Fitting a Helical Minibinder to Csx3

How can a helical protein grip a surface made mostly of loops, where greasy side chains lie among charges and exposed backbone groups? Covering nonpolar atoms is favourable, but polar groups that lose their water need new partners. This site on the bacterial CRISPR-associated protein Csx3 poses that problem to a 70-residue minibinder.

Target sequence: MSIDEGHVISWNISAYEKFTLCNFSIASTGGLLEPHSINRAKLPEGLEMSKGLILSGRGPIWLYGYLVHLSHTFAWIALYDPRLGGAVVIERHVKNAPNLGEIIKLPEYPEVT

Starting binder: QEESEAERTRRKLRSAEKIMAEISEDIKDVIARIAANDGDDDELASLIQELIRALYWYSFYANYYLRLLQ

Predicted starting complex, target first:
């Protein structure tokens, strides 16, 4: 039995043809992830780095920075912004990647009104 | 069930090969466009910048690939 009570990140993964959507959730009794737990923040296993990676989830700014750092091998990276109703491309390594600043609409996340 | 260490390494090698092949085609394309440039210096500068970026990322993934082989 796995106890996931501390500052642990849970992932929900959706695989698409050109990218993988990784939504994270922070399970915390105090409602916050503490920085000393940063070494416990890891990407899910089995991701295809030749595809793009879209990160989504509610979390602190420093966690997003760290997750992006961990994602540096992916062909491109985007971050979901619910206020924009899509994921913003922030890093690209191949010409056949979306442009920096492009907003990718996600079928699983209806637009925020 | 769980991916073995050997299977994980093989997957990463295949992924790096795929990205490197894609960047190799980008490099070939930009070199051809540089060779075809007809005196447009702004276009030429942009193409050289594109080439430099593609070479950087190709080298990055080649080094990553080498590390996995070791």
């Amino acid at each position: 039995m796995s106890i996931d009570e501390g500052h642990v990140i849970s992932w929900n993964i959706s695989a698409y043809e050109k990218f993988t959507l990784c939504n994270f959730s922070i399970a915390s009794t105090g409602g916050l992830l503490e920085p000393h737990s940063i070494n416990r923040a890891k990407l899910p296993e089995g991701l295809e780095m030749s595809k793009g990676l879209i990160l989504s989830g509610r979390g602190p700014i420093w966690l997003y920075g760290y997750l992006v750092h961990l994602s540096h091998t992916f062909a491109w990276i985007a971050l979901y912004d619910p206020r924009l109703g899509g994921a913003v491309v922030i890093e690209r390594h191949v010409k056949n990647a979306p442009n920096l600043g492009e907003i990718i609409k996600l079928p699983e996340y209806p637009e925020v009104t | 069930q769980e991916e073995s260490e050997a299977e994980r390494t093989r997957r990463k090698l295949r992924s790096a090969e795929k990205i490197m092949a894609e960047i190799s085609e980008d490099i070939k394309d930009v070199i051809a466009r540089i060779a075809a440039n007809d005196g447009d210096d702004d276009e030429l500068a942009s193409l050289i910048q594109e080439l430099i970026r593609a070479l950087y990322w190709y080298s990055f993934y080649a080094n990553y690939y080498l590390r996995l082989l070791q």

All structures and binding changes here are computational predictions, unconfirmed by measurement. Each mutant is built from, and compared with, the current lead, initially the starting binder. Mutations always belong to the binder.

Problem: Is Q1N predicted to enhance binding to the target?

Solution: No, predicted binding is essentially unaltered. Neither amide makes a lasting target contact from the binder's terminal loop. The lead stays.

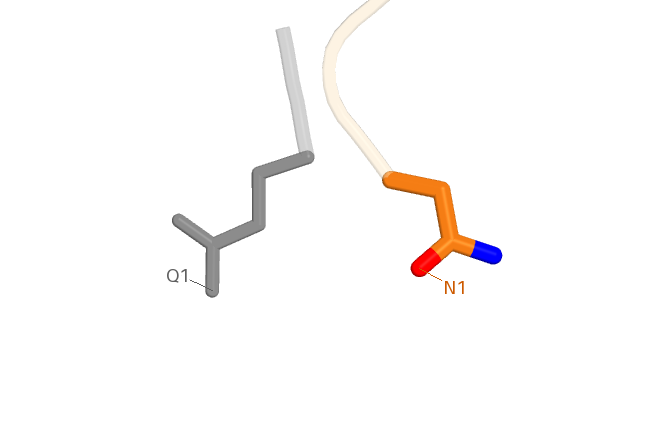
Q1N, with the old side chain gray and the new orange; target residues, blue in close-ups, are too distant to appear. These views use one predicted model apiece and draw its polar contacts as dashes; the text goes by what most predictions agree on, which may be fewer bonds.

Problem: Does A54S weaken or strengthen the modelled grip?

Solution: Neither, the modelled grip is essentially unchanged. Alanine here on helix 2 has no steady target partner, and the added hydroxyl finds none.

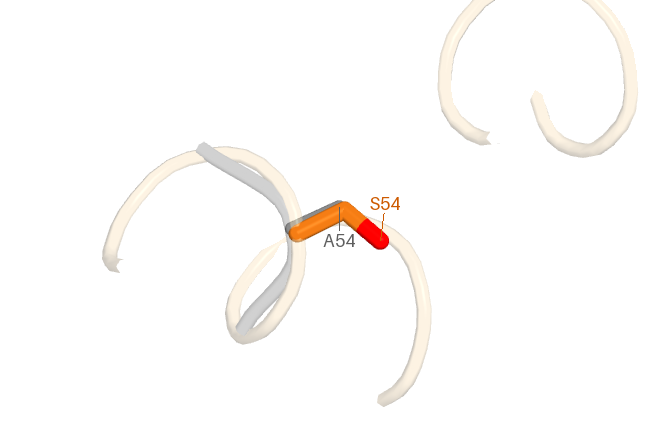
A54S, with no target residue near enough to draw.

Problem: How would predicted binding shift with Y61K?

Solution: It would likely weaken greatly. From helix 2, Y61 rests against target T73 and hydrogen-bonds to target H93 and the backbone of T73 and F74. The mutant has no reliable docked structure, plausibly because flexible lysine cannot replace a rigid ring bearing a hydroxyl.

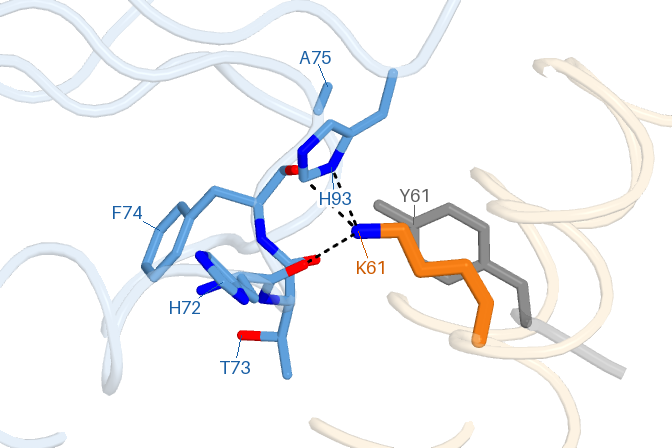
Y61K beside target H72, T73, F74, A75 and H93.

Problem: Does F60Q favour or disfavour predicted binding?

Solution: It disfavours it in the model. F60, on helix 2, lies against target H72 and T73. Glutamine holds neither, and binder W57 also loses target H72, suggesting that the ring supports neighbouring packing.

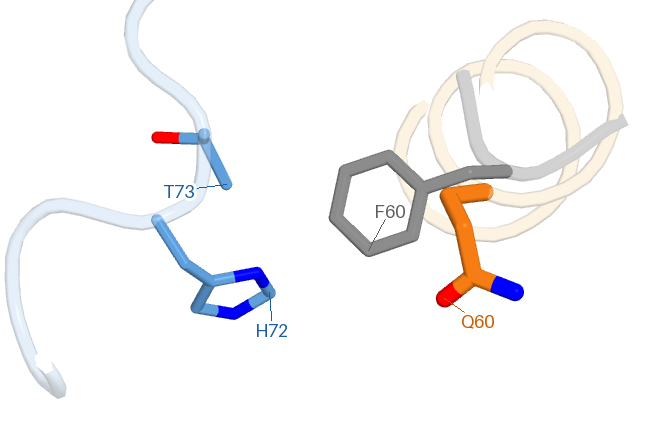
F60Q beside target H72 and T73.

Problem: Rate I19F for predicted binding: helps, hurts, or neutral?

Solution: It is predicted to hurt badly. I19, on helix 1, nestles against target M49 and S50. With phenylalanine the binder cannot be placed confidently, perhaps because the ring is too bulky.

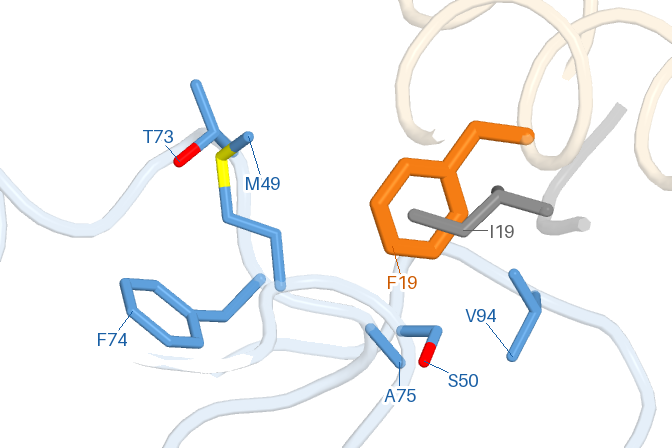
I19F amid target M49, S50, T73, F74, A75 and V94.

Problem: Does I23Y strengthen computed binding?

Solution: No, computed binding gets much weaker. I23, on helix 1, makes a nonpolar contact with target V94. Larger, more polar tyrosine may not fit, though no dependable complex emerges to show this.

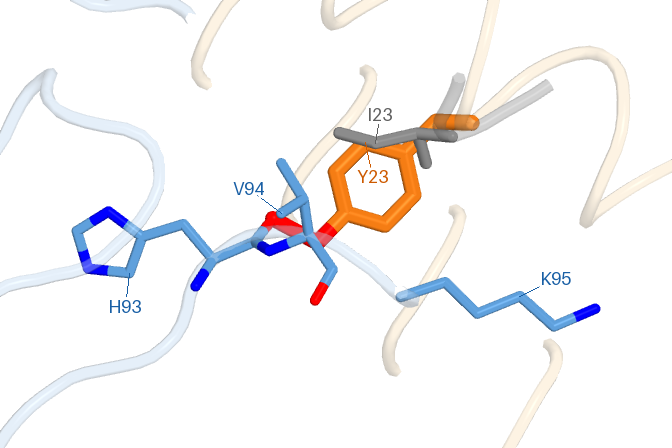
I23Y beside target H93, V94 and K95.

Problem: Is S15A/R33E/Y61I/Y64H predicted to enhance binding?

Solution: No, it sharply reduces predicted binding and leaves the docking uncertain. It removes the hydroxyl linking S15 to target E48, reverses a charge near target K95, and replaces both tyrosines touching target T73. Losing Y61 is a reasonable suspect, but no mutation is isolated.

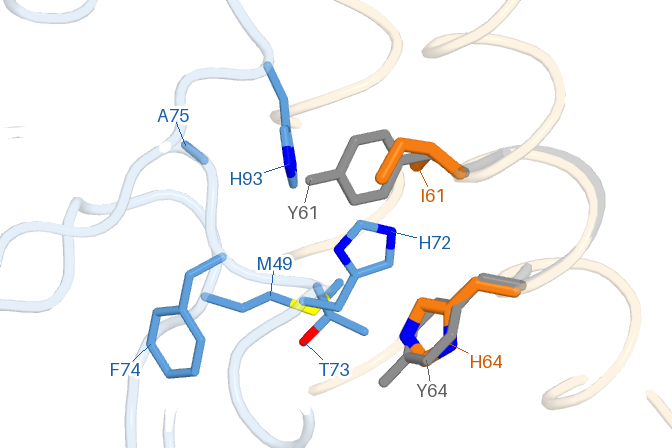
Y61I and Y64H overlaid on the lead's pose, near target M49, T73, F74 and H93.

Problem: Does R33D weaken or strengthen the modelled grip?

Solution: Neither, the modelled grip barely changes. R33, on helix 1, sits near the similarly positive target K95. Aspartate makes no steady contact, and binder D29 loses its salt bridge to that lysine, possibly cancelling any relief from repulsion.

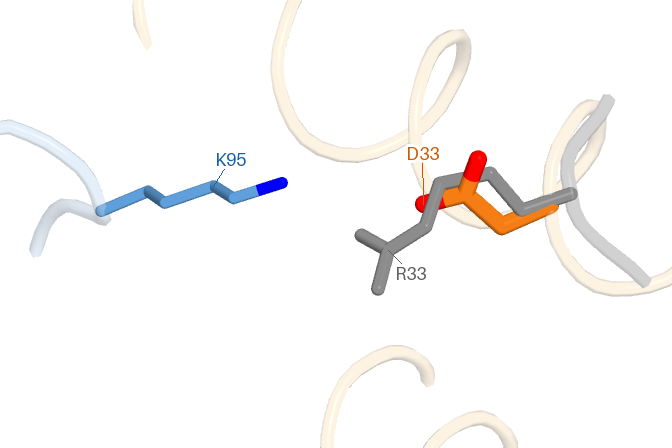
R33D beside target K95.

Problem: How would predicted binding shift with R8K?

Solution: It would probably not shift. R8, on helix 1, forms a salt bridge with target E45, which lysine only grazes. That bridge seems to contribute little.

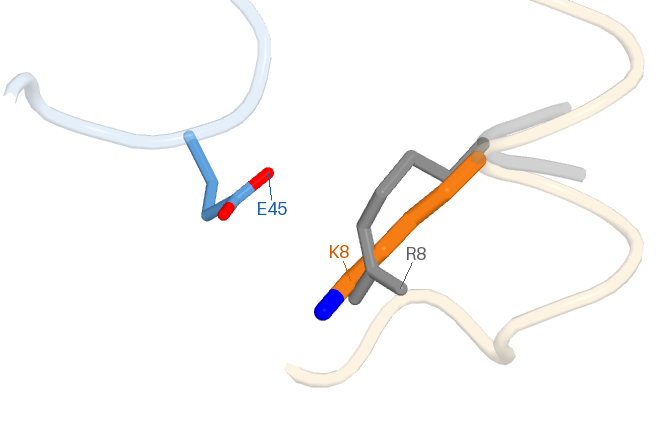
R8K beside target E45.

Problem: Does Y64M favour or disfavour predicted binding?

Solution: Neither, it seems. Methionine preserves tyrosine's packing against target M49 and T73, so this helix 2 position apparently needs no ring or hydroxyl.

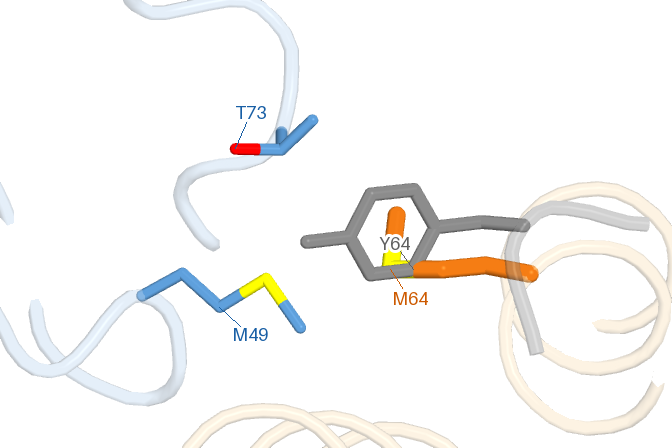
Y64M beside target M49 and T73.

Problem: Rate E3S/R8K/R11Q/S15A for predicted binding: helps, hurts, or neutral?

Solution: It is predicted to hurt severely, with no trustworthy pose. In the lead, loop residue E3 brushes target G46, while R11 on helix 1 covers that glycine and hydrogen-bonds to target L47's backbone. R8 and S15 engage target E45 and E48. R8K alone is tolerated, so the other mutations or their combination probably matter.

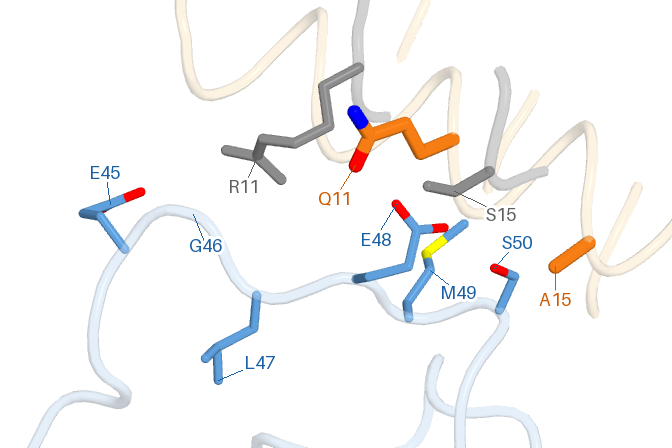
R11Q and S15A overlaid on the lead's pose, beside target E45 through S50.

Problem: Does I19L strengthen computed binding?

Solution: Yes, computed binding strengthens. Leucine keeps the contacts with target M49 and S50 and also reaches A75. Moving the branch outward seems to improve the fit without phenylalanine's bulk. This mutant replaces the starting binder as the current lead.

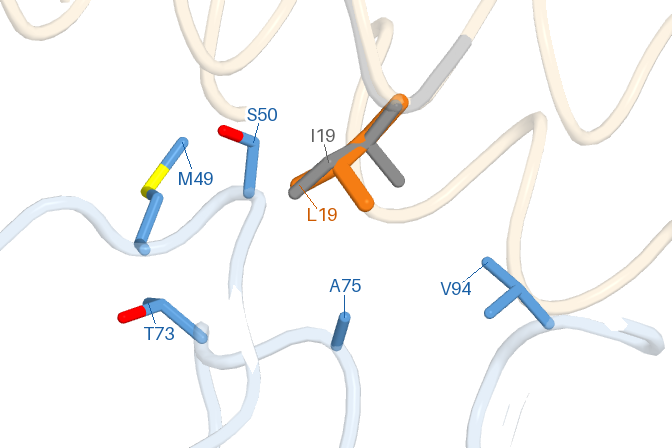
I19L amid target M49, S50, T73, A75 and V94.

Problem: Is K12Y/R33D/W57N/Y61Q predicted to enhance binding?

Solution: No, predicted binding falls steeply and the placement becomes unreliable. K12 only skims target M49, and R33D is neutral in the starting binder. Suspicion therefore falls on replacing W57 and Y61, whose rings both meet target H93, with smaller amides, although their effects cannot be separated.

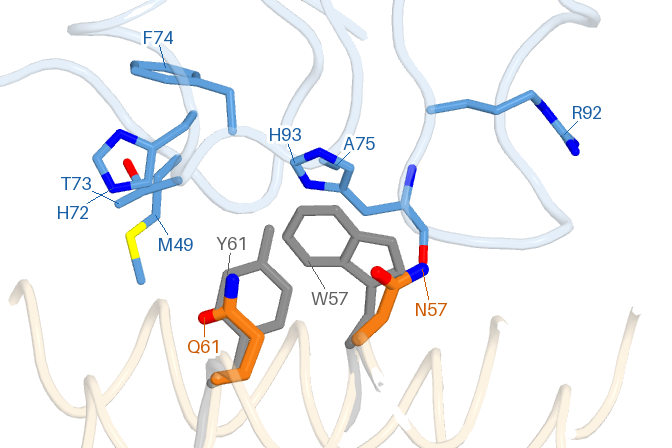
Y61Q and W57N overlaid on the lead's pose, near target H72, T73, F74 and H93.

Problem: Does S15G weaken or strengthen the modelled grip?

Solution: It strengthens the modelled grip. On helix 1, serine hydrogen-bonds to target E48 and touches M49, whereas glycine scarcely meets target M49 and S50. These local losses do not explain the gain, but binder R11 acquires a salt bridge to target E45, perhaps because the helix settles differently. S15G joins I19L in the current lead.

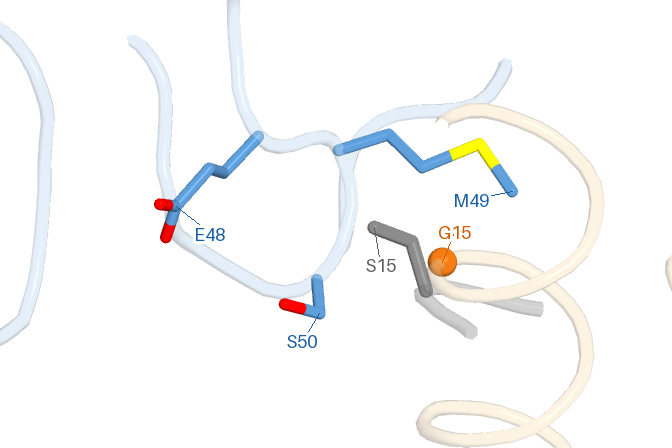
S15G beside target E48, M49 and S50.

Problem: How would predicted binding shift with F60S?

Solution: It would likely weaken. Serine, like glutamine, loses the ring's contacts with target H72 and T73, again suggesting a need for a broad nonpolar face.

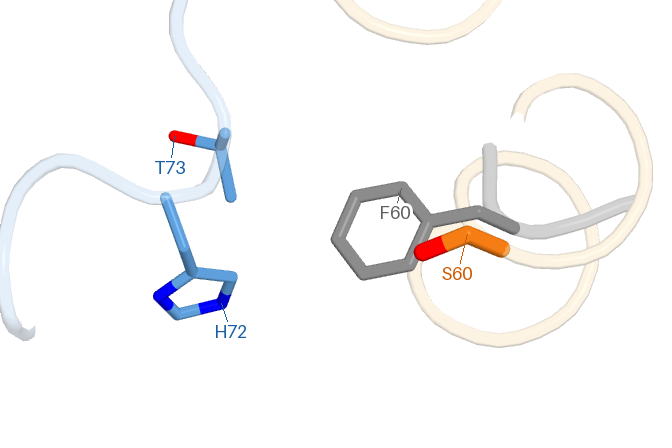
F60S beside target H72 and T73.

Problem: Does E2H/K12E/K18E/E22M favour or disfavour predicted binding?

Solution: It favours it in the model. In the binder's loop, previously unengaged position 2 now hydrogen-bonds to target E45, and E3 adds a backbone hydrogen bond to the same residue. On helix 1, E12 meets target M49 more fully than lysine does, E18 adds a hydrogen bond to target S50, and M22 offers target V94 a greasier neighbour than glutamate.

Together these apparently outweigh E18's closeness to the negative target E48 and the loss of the R8 and R11 salt bridges to target E45. No single mutation can take the credit, and all four enter the current lead.

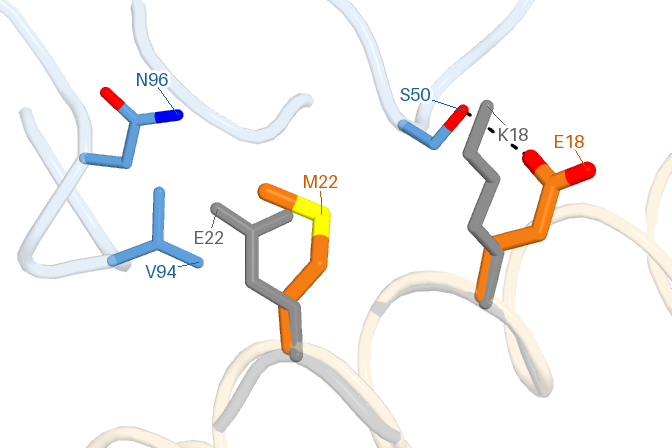
E22M and K18E beside target S50, V94 and N96.

Problem: Rate R11L/L19W/I23T/D26Y for predicted binding: helps, hurts, or neutral?

Solution: It is predicted to hurt greatly, leaving no credible complex. Along helix 1, it replaces R11 and D26, which hydrogen-bond to the backbone of target L47 and K95, and alters the packing at positions 19 and 23. Tryptophan may crowd the site, as suspected for I19F, but the cause is unresolved.

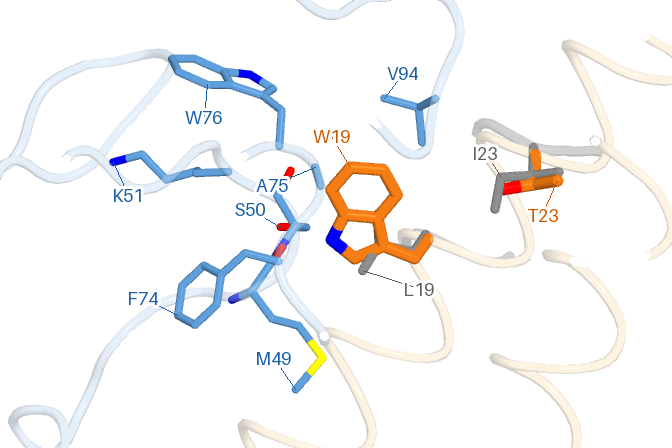
L19W and I23T overlaid on the lead's pose, near target M49, S50, A75 and V94.

Problem: Does Y61M strengthen computed binding?

Solution: No, computed binding gets far weaker. Methionine loses tyrosine's hydrogen bonds and hardly reaches target T73, while binder I23 and W57 lose target V94 and H72, respectively. The same swap is tolerated at position 64, probably because tyrosine there only supplies packing.

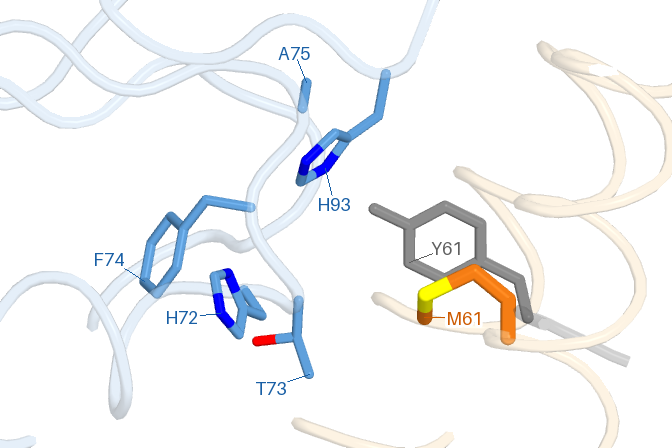
Y61M beside target H72, T73, F74, A75 and H93.

The best design carries E2H/K12E/S15G/K18E/I19L/E22M. Its interface is modelled with confidence, and its predicted binding is far better than the starting binder's.

Final binder: QHESEAERTRRELRGAEELMAMISEDIKDVIARIAANDGDDDELASLIQELIRALYWYSFYANYYLRLLQ

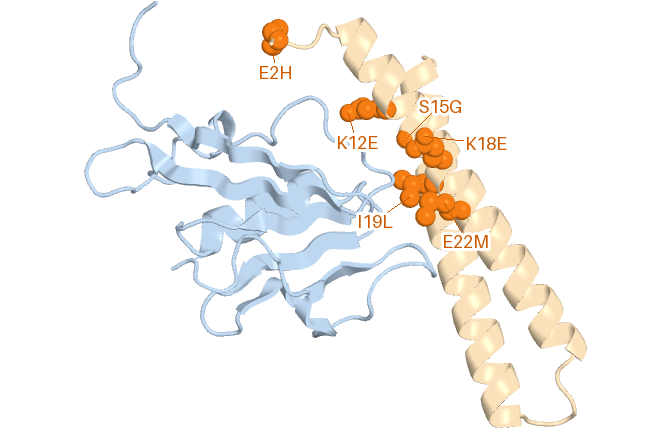
The final complex, with the target pale blue, the binder pale orange and side chains that differ from the start as orange spheres.

What does this target want? On binder helix 2, the predictions favour tyrosine at 61, combining packing with hydrogen bonds to the target's backbone and H93, and phenylalanine at 60 against target H72 and T73. W57 packs alongside them but is never tested alone, while position 64 accepts tyrosine or methionine.

On helix 1, they favour medium aliphatic side chains: leucine at 19 against target M49, S50 and A75, and isoleucine at 23 against target V94. Glycine is preferred to serine at 15, and H2, E12, E18 and M22 are favoured as a group. Binder R11 and D26 retain hydrogen bonds to the target's backbone, and binder E50 a salt bridge to target K95, though their individual value is unknown. The single changes at charged positions 8 and 33 make little difference. Above all, the predictions argue against aromatic bulk at 19 or 23, smaller polar residues at 60, and giving up Y61.